Designing a minibinder against HypA

The starting design is a 90-residue minibinder that lays a strand, a loop and two helices against hydrogenase maturation factor HypA from Piscirickettsiaceae.

Target sequence: MHEYSIVQALIEQCESLAQEHRACQVSKVSVKVGQLSGVEPYLLQTAFEAFKKTSEVCRRAELDMQIQAVEVFCLGCGETNRLSEHHYVCPACQSDRVTITDGKEMFLMQLEMA

Starting design: QNNNGGDVVRPVDGNTIRVTLDRPIDASGLKRFMARIERRFLRELRRLGRPLSRREAIRVMIRVLLDEIPRTSSPSNRRFGRRFILVLRQ

Here is the predicted structure of the unmutated complex.
Amino acid sequence: MHEYSIVQALIEQCESLAQEHRACQVSKVSVKVGQLSGVEPYLLQTAFEAFKKTSEVCRRAELDMQIQAVEVFCLGCGETNRLSEHHYVCPACQSDRVTITDGKEMFLMQLEMA
Amino acid sequence: QNNNGGDVVRPVDGNTIRVTLDRPIDASGLKRFMARIERRFLRELRRLGRPLSRREAIRVMIRVLLDEIPRTSSPSNRRFGRRFILVLRQ
């Protein structure tokens, strides 16, 4: 159910962008899926395949997913690092003053259309 | 020709263009709307106090969506909610 809402929003955005560029078909949808997004890649793919058929513009589109590791910025030392799931401390200086800069959300990055 | 509001537009082959978004769109922005829908759906299940068939569950979900759509100020959430109802009715 969660993936259904994401796919519907994604298809709507693709339709809007296709209209903006006067395209009739979207052939590829590229998304970045953060590891902390709560989005299950298999379920997202399954939902996309089902819901794309309700869209004349997107019915033949392929979904391309890139899984994005968590990235943080350390307020202690100014470094940006990728982290494993369980340790949100700066690997360089061991500070716990880190801000997540990537890997928390899912983003539409790019489309191919005609 | 190549830039339309900061997005990068490039030909790929034939009639196909690639649009790379200058500002990637947060596709997870509907999570809060759908979390609210789910909470209300679960509240209805508790109120009814019995297991529901798939068809009954779909009717409850549609009722919750119909009630929540006018309450969101987001046009995107409204359009999504309406499309979701159409899918559930298939």
């Amino acid at each position: 159910m969660h993936e259904y809402s994401i796919v519907q929003a994604l298809i709507e955005q693709c339709e809007s962008l296709a209209q903006e560029h006067r395209a009739c078909q979207v052939s590829k949808v590229s998304v970045k899926v953060g590891q902390l997004s709560g989005v299950e890649p298999y379920l997202l793919q399954t939902a996309f395949e089902a819901f794309k058929k309700t869209s004349e513009v997107c019915r033949r589109a392929e979904l391309d997913m890139q899984i994005q590791a968590v990235e943080v910025f350390c307020l202690g030392c100014g470094e940006t690092n990728r982290l494993s799931e369980h340790h949100y401390v700066c690997p360089a200086c061991q500070s716990d003053r880190v801000t997540i800069t990537d890997g928390k959300e899912m983003f539409l990055m790019q489309l191919e259309m005609a | 020709q190549n830039n339309n509001g900061g997005d990068v537009v490039r030909p790929v082959d034939g009639n196909t263009i690639r649009v790379t978004l200058d500002r990637p769109i947060d596709a997870s922005g509907l999570k809060r709307f759908m979390a609210r829908i789910e909470r209300r759906f679960l509240r209805e299940l508790r109120r009814l106090g019995r297991p529901l068939s798939r068809r009954e569950a779909i009717r409850v979900m549609i009722r919750v969506l119909l009630d929540e759509i006018p309450r969101t100020s987001s046009p995107s959430n409204r359009r999504f909610g309406r499309r979701f109802i159409l899918v559930l009715r298939q």

Binder residues 17 to 27 make backbone hydrogen bonds along the target's last strand, M106 to M113, while the binder's first and third helices meet the target's N-terminal helix. Every structure and outcome here is a computer prediction, with no laboratory measurement behind it. Each step makes one replacement in the parent sequence, the best binder so far.

1. Binder V87, in the third helix, rests against target F51, so what does the longer side chain of V87L do? The modelled interface holds level, and the parent sequence stays. Leucine finds no lasting contact, suggesting that this one matters little in the starting pose.

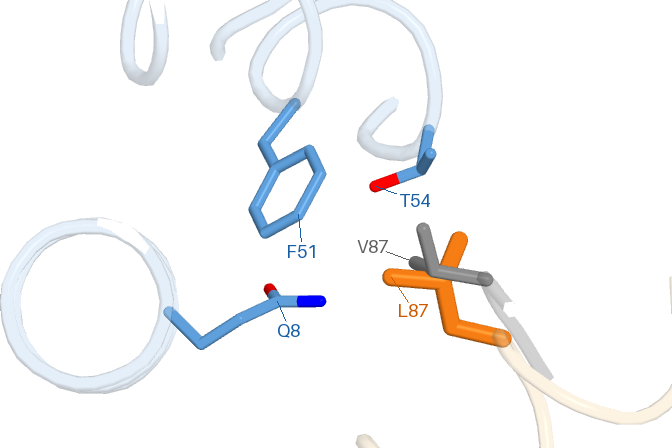
V87L, with the old side chain gray, the new one orange, and target Q8, F51 and T54 blue. These views use one predicted model apiece and draw its polar contacts as dashes; the text goes by what most predictions agree on, which may be fewer bonds.

2. What if F80Y adds a hydroxyl to the third-helix ring lying against target S5 and Q8? The prediction hardly moves, so phenylalanine remains. Tyrosine hydrogen-bonds to target E12 and meets Q13, while binder M34 leaves target S5, perhaps an even trade.

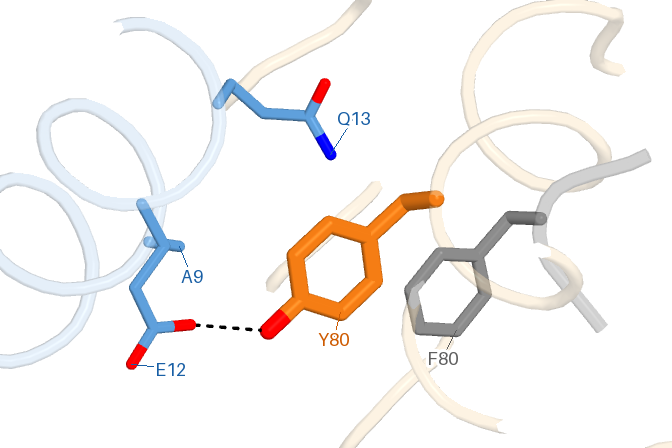
F80Y near target A9, E12 and Q13, with the old binder overlaid on the new pose.

3. In the first helix, binder K31 touches target H2 and hydrogen-bonds to the S37 backbone; how does K31I fare? About the same, and it is not kept. Isoleucine meets target H2 and I6, and this packing, with new polar contacts elsewhere, may offset the lost bond.

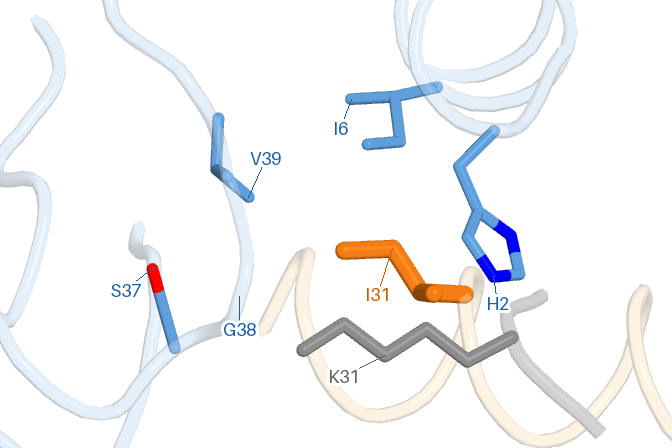
K31I among target H2, I6 and S37 to V39.

4. Does V87I, which keeps valine's branching, change matters at the contact with target F51? The predicted binder is comparable, and valine stays. Like leucine, isoleucine makes no persistent contact.

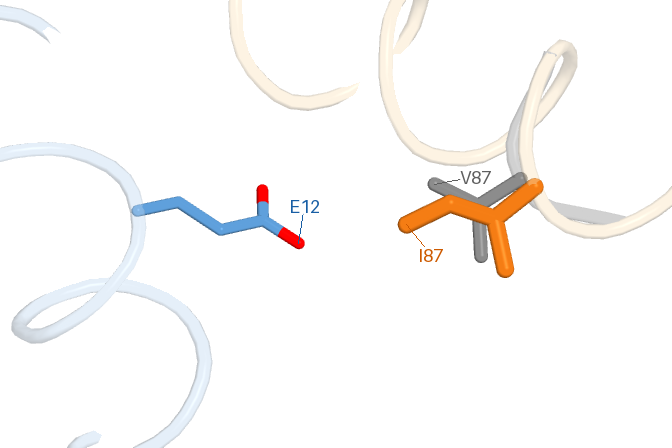
V87I with target E12, the old binder overlaid on the new pose.

5. Binder F84, also in the third helix, only grazes target Q8, so what comes of the larger ring in F84W? The result is a draw, leaving the parent sequence in place. Tryptophan finds no stable partner, and binder K31, M34 and F80 shed contacts at no evident cost.

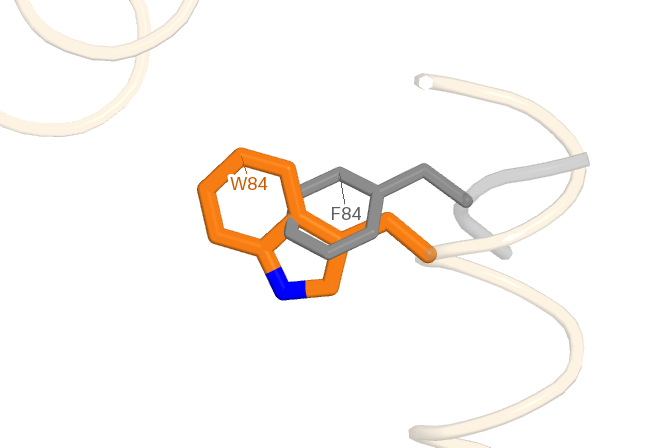
F84W, with the old binder overlaid on the new pose.

6. What about V12I, in the binder's second strand, where valine skims target E112? It rates much the same and is set aside. The variant's placement is uncertain, so no structural explanation can be drawn.

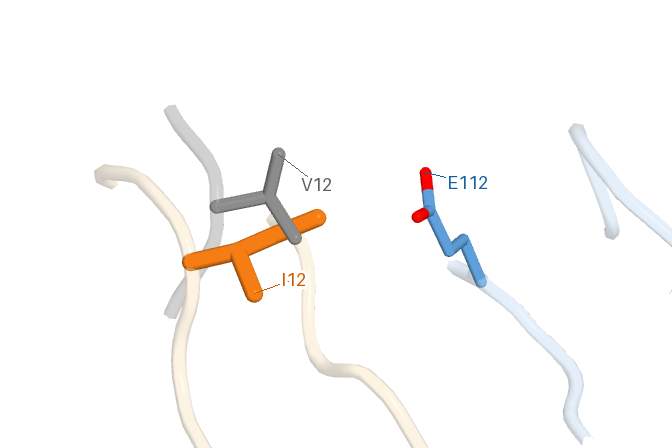
V12I beside target E112.

7. Binder loop residue D22 has no regular partner on the target; what follows from D22S? The modelled interface improves greatly, and this becomes the parent sequence. Serine lies against target M109, binder R23 and I25 form backbone hydrogen bonds with target L108 and M106 respectively, and I25 reaches target L10. Some contacts go, including the bond from binder T20 to target Q110. A small, uncharged polar residue probably lets the loop pair with the target strand in a more favorable register.

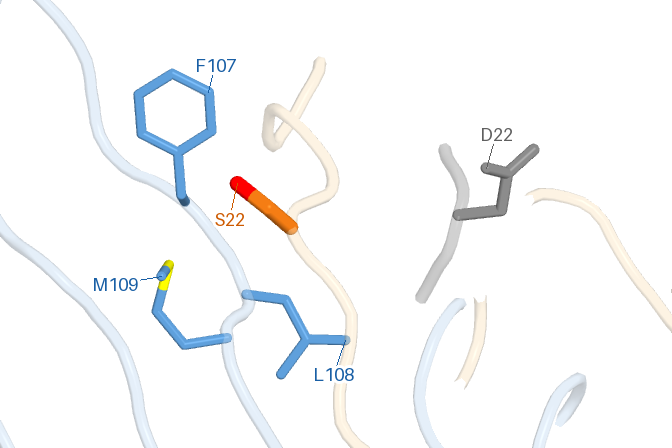
D22S by target F107, L108 and M109, with the old binder overlaid on the new pose.

8. What happens when S22A takes the hydroxyl from that serine beside target M109? The variant is a far poorer predicted binder, so serine stays. Alanine loses the contact, the pose shifts, and the loop gives up its new backbone bonds as older contacts return. Since neither aspartate nor alanine supports the new arrangement, the hydroxyl itself seems to matter, beyond the removal of charge.

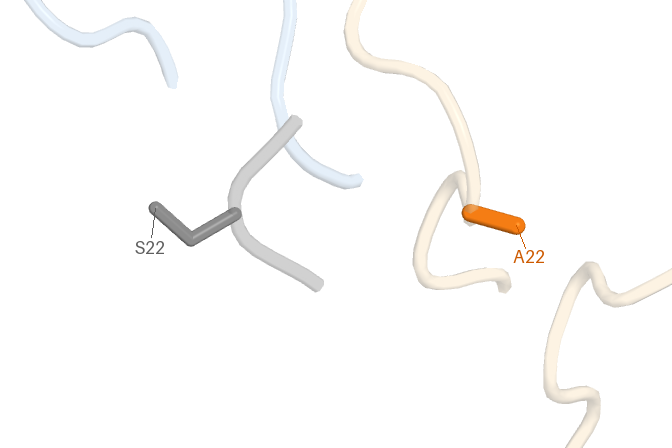
S22A, with the old binder overlaid on the new pose.

9. Binder L86 sits in the third helix against target T54, so how does the polar replacement L86Q do? The modelled interface deteriorates sharply, and leucine is retained. No reliable pose emerges, which leaves the loss of nonpolar packing a plausible but uncertain cause.

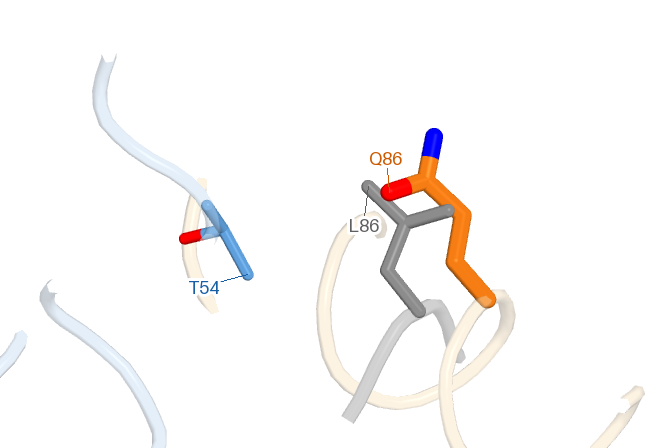
L86Q beside target T54, with the variant overlaid on the earlier pose.

10. What does L42R do by adding charge at a first-helix position with no sustained target contact? It gives a better predicted binder and is carried forward. Arginine has no such contact either, but binder R23 and F80 gain packing with target Q13 and S5, while binder K31 loses a bond to target H2 and binder R83 its packing with target Q8. The effect is presumably indirect, and these contacts do not settle its cause.

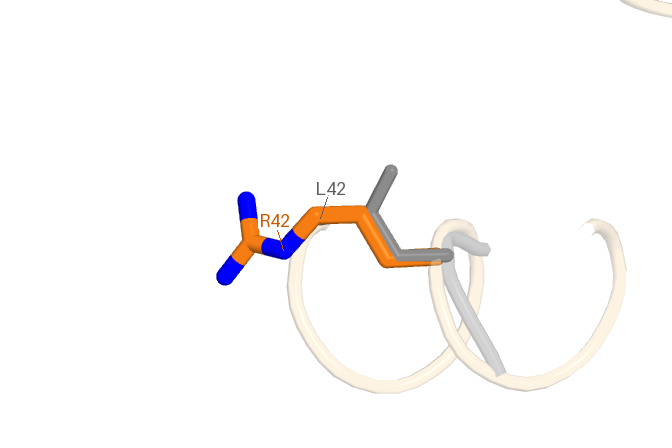
The binder's L42R replacement in close-up.

11. Binder loop residue N15 brushes target M113 and A114; does the ring of N15H make a difference? Very little, and asparagine stays. Histidine touches the same residues just as lightly.

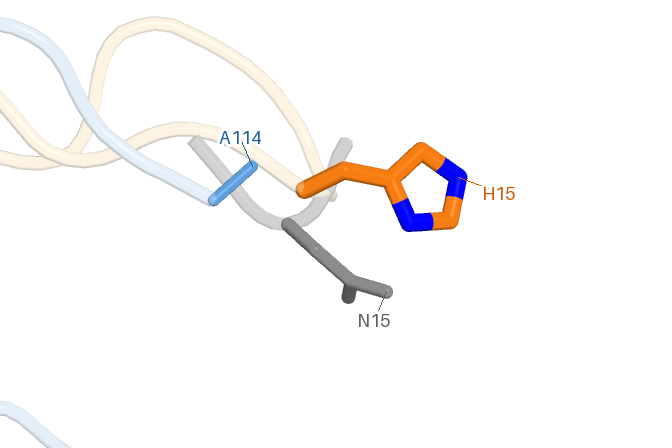
N15H beside target A114.

12. In the third helix, binder R79 forms a salt bridge with target E12, so what of R79K? The modelled interface is about as good, and arginine remains. Lysine only skirts target Q8, E12 and E15, but the retained charge and a new hydrogen bond from binder R83 to target T54 may compensate.

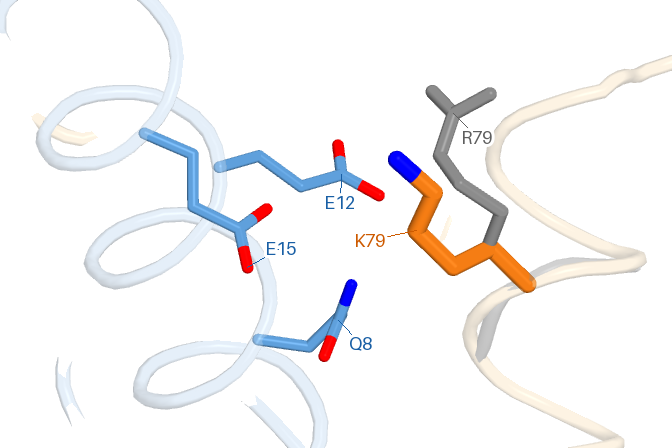
R79K near target Q8, E12 and E15.

13. What if V9A trims a second-strand valine that just reaches target H21? The prediction is essentially unchanged, as is the parent sequence. Alanine keeps the faint contact, while binder I17 loses packing with target H21 and M113, and binder V19 takes up M113, possibly making up for it.

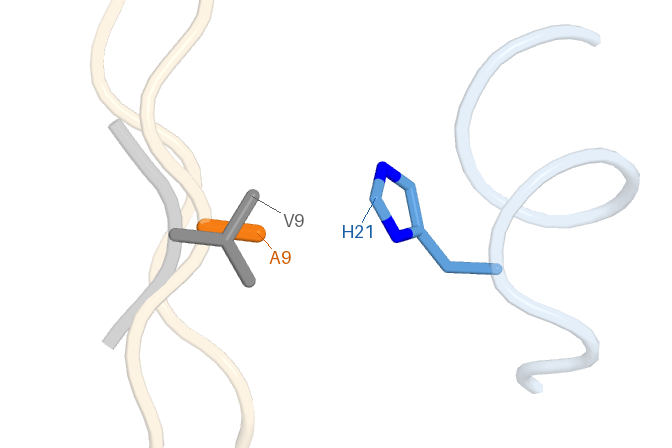
V9A beside target H21.

14. How does N15A fare, removing the amide at that light contact with target M113 and A114? It ties with the parent sequence and is not adopted. Alanine grazes the same pair, suggesting that this position asks little of its side chain.

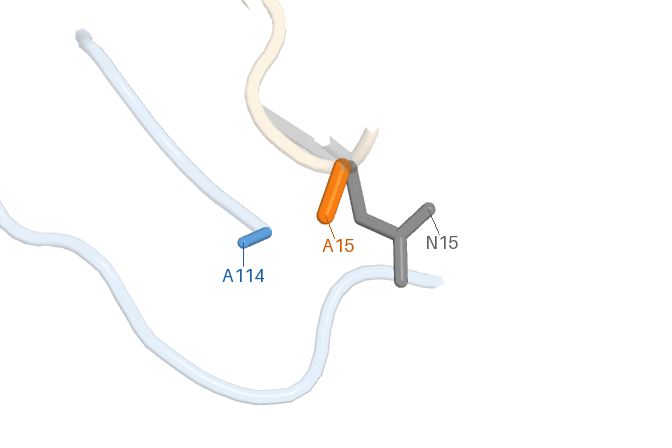
N15A beside target A114.

15. Binder loop residue A27 lies against target S5 and I6; what does the aromatic ring of A27F bring? A much poorer predicted binder, so alanine stays. In a shifted pose, phenylalanine meets target A9, L10, Q13 and M106 to L108, and bonds to M106 through its backbone. Meanwhile binder S22 leaves target M109, and binder R23 loses its backbone bond to target L108. The ring apparently wins its contacts by pulling the loop out of register.

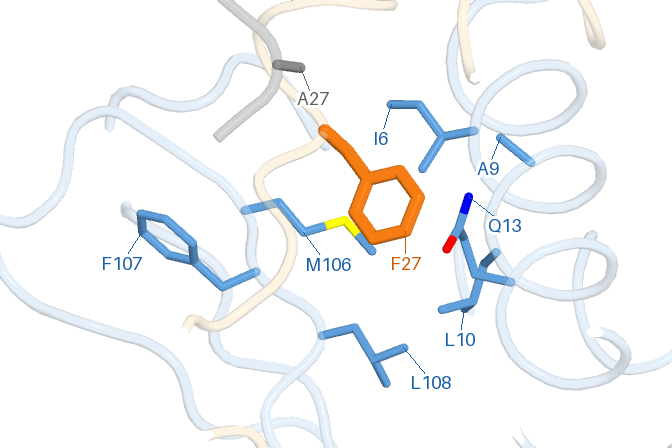
A27F among target I6, A9, L10, Q13 and M106 to L108, with the old binder overlaid on the new pose.

16. Binder V87 now touches target A50 and F51, so what does the amide of V87N do there? The modelled interface deteriorates steeply, and valine is kept. Asparagine holds no contact, and binder R23, I25 and L30 lose interactions too. Leucine and isoleucine lost contact without penalty, so polarity may be the trouble, though they were tried in an earlier parent sequence.

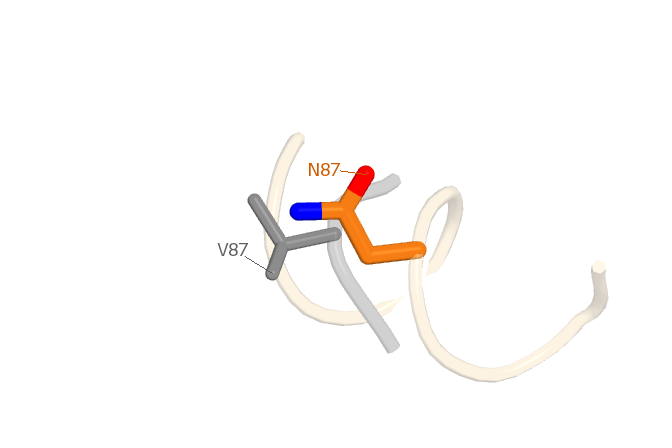
V87N, with the old binder overlaid on the new pose.

The best design carries D22S and L42R and is a far better predicted binder than the start, with a confidently modelled interface.

Final design: QNNNGGDVVRPVDGNTIRVTLSRPIDASGLKRFMARIERRFRRELRRLGRPLSRREAIRVMIRVLLDEIPRTSSPSNRRFGRRFILVLRQ

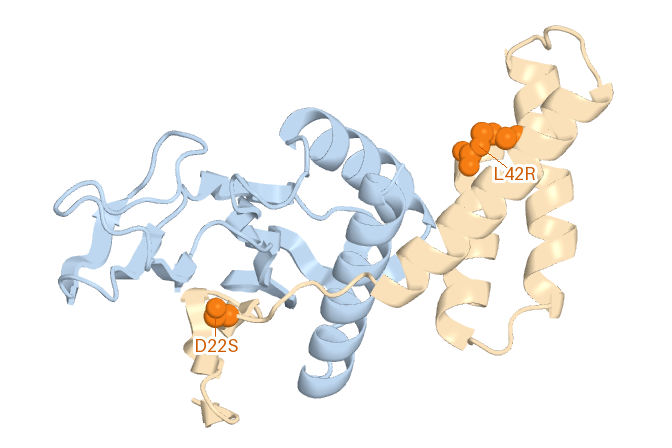
The final complex, with the target pale blue, the binder pale orange, and binder S22 and R42 as orange spheres.

What, then, does HypA want? The predictions favor backbone pairing along its last strand, with binder I17, V19, L21, R23 and I25 bonded to target M113, L111, M109, L108 and M106 respectively. Their mostly nonpolar side chains add packing, and binder R18 bridges to target E112. This arrangement appears to need serine at binder position 22 and a small residue at 27.

Against the target's helices, the favored design places nonpolar L30, F80, F84, L86 and V87 on the surface around target Y4, S5, F51 and T54. Binder R79 and R83 supply positive charge for target E12 and E15, with lysine tolerated at 79. Arginine at binder position 42 seems to help indirectly.

The predictions argue against aspartate or alanine at binder position 22, a bulky ring at 27, and polar amides at 86 or 87, while the replacements tried at 9, 12 and 15 change little. Above all, they favor preserving the loop's register over gaining contacts for any single side chain.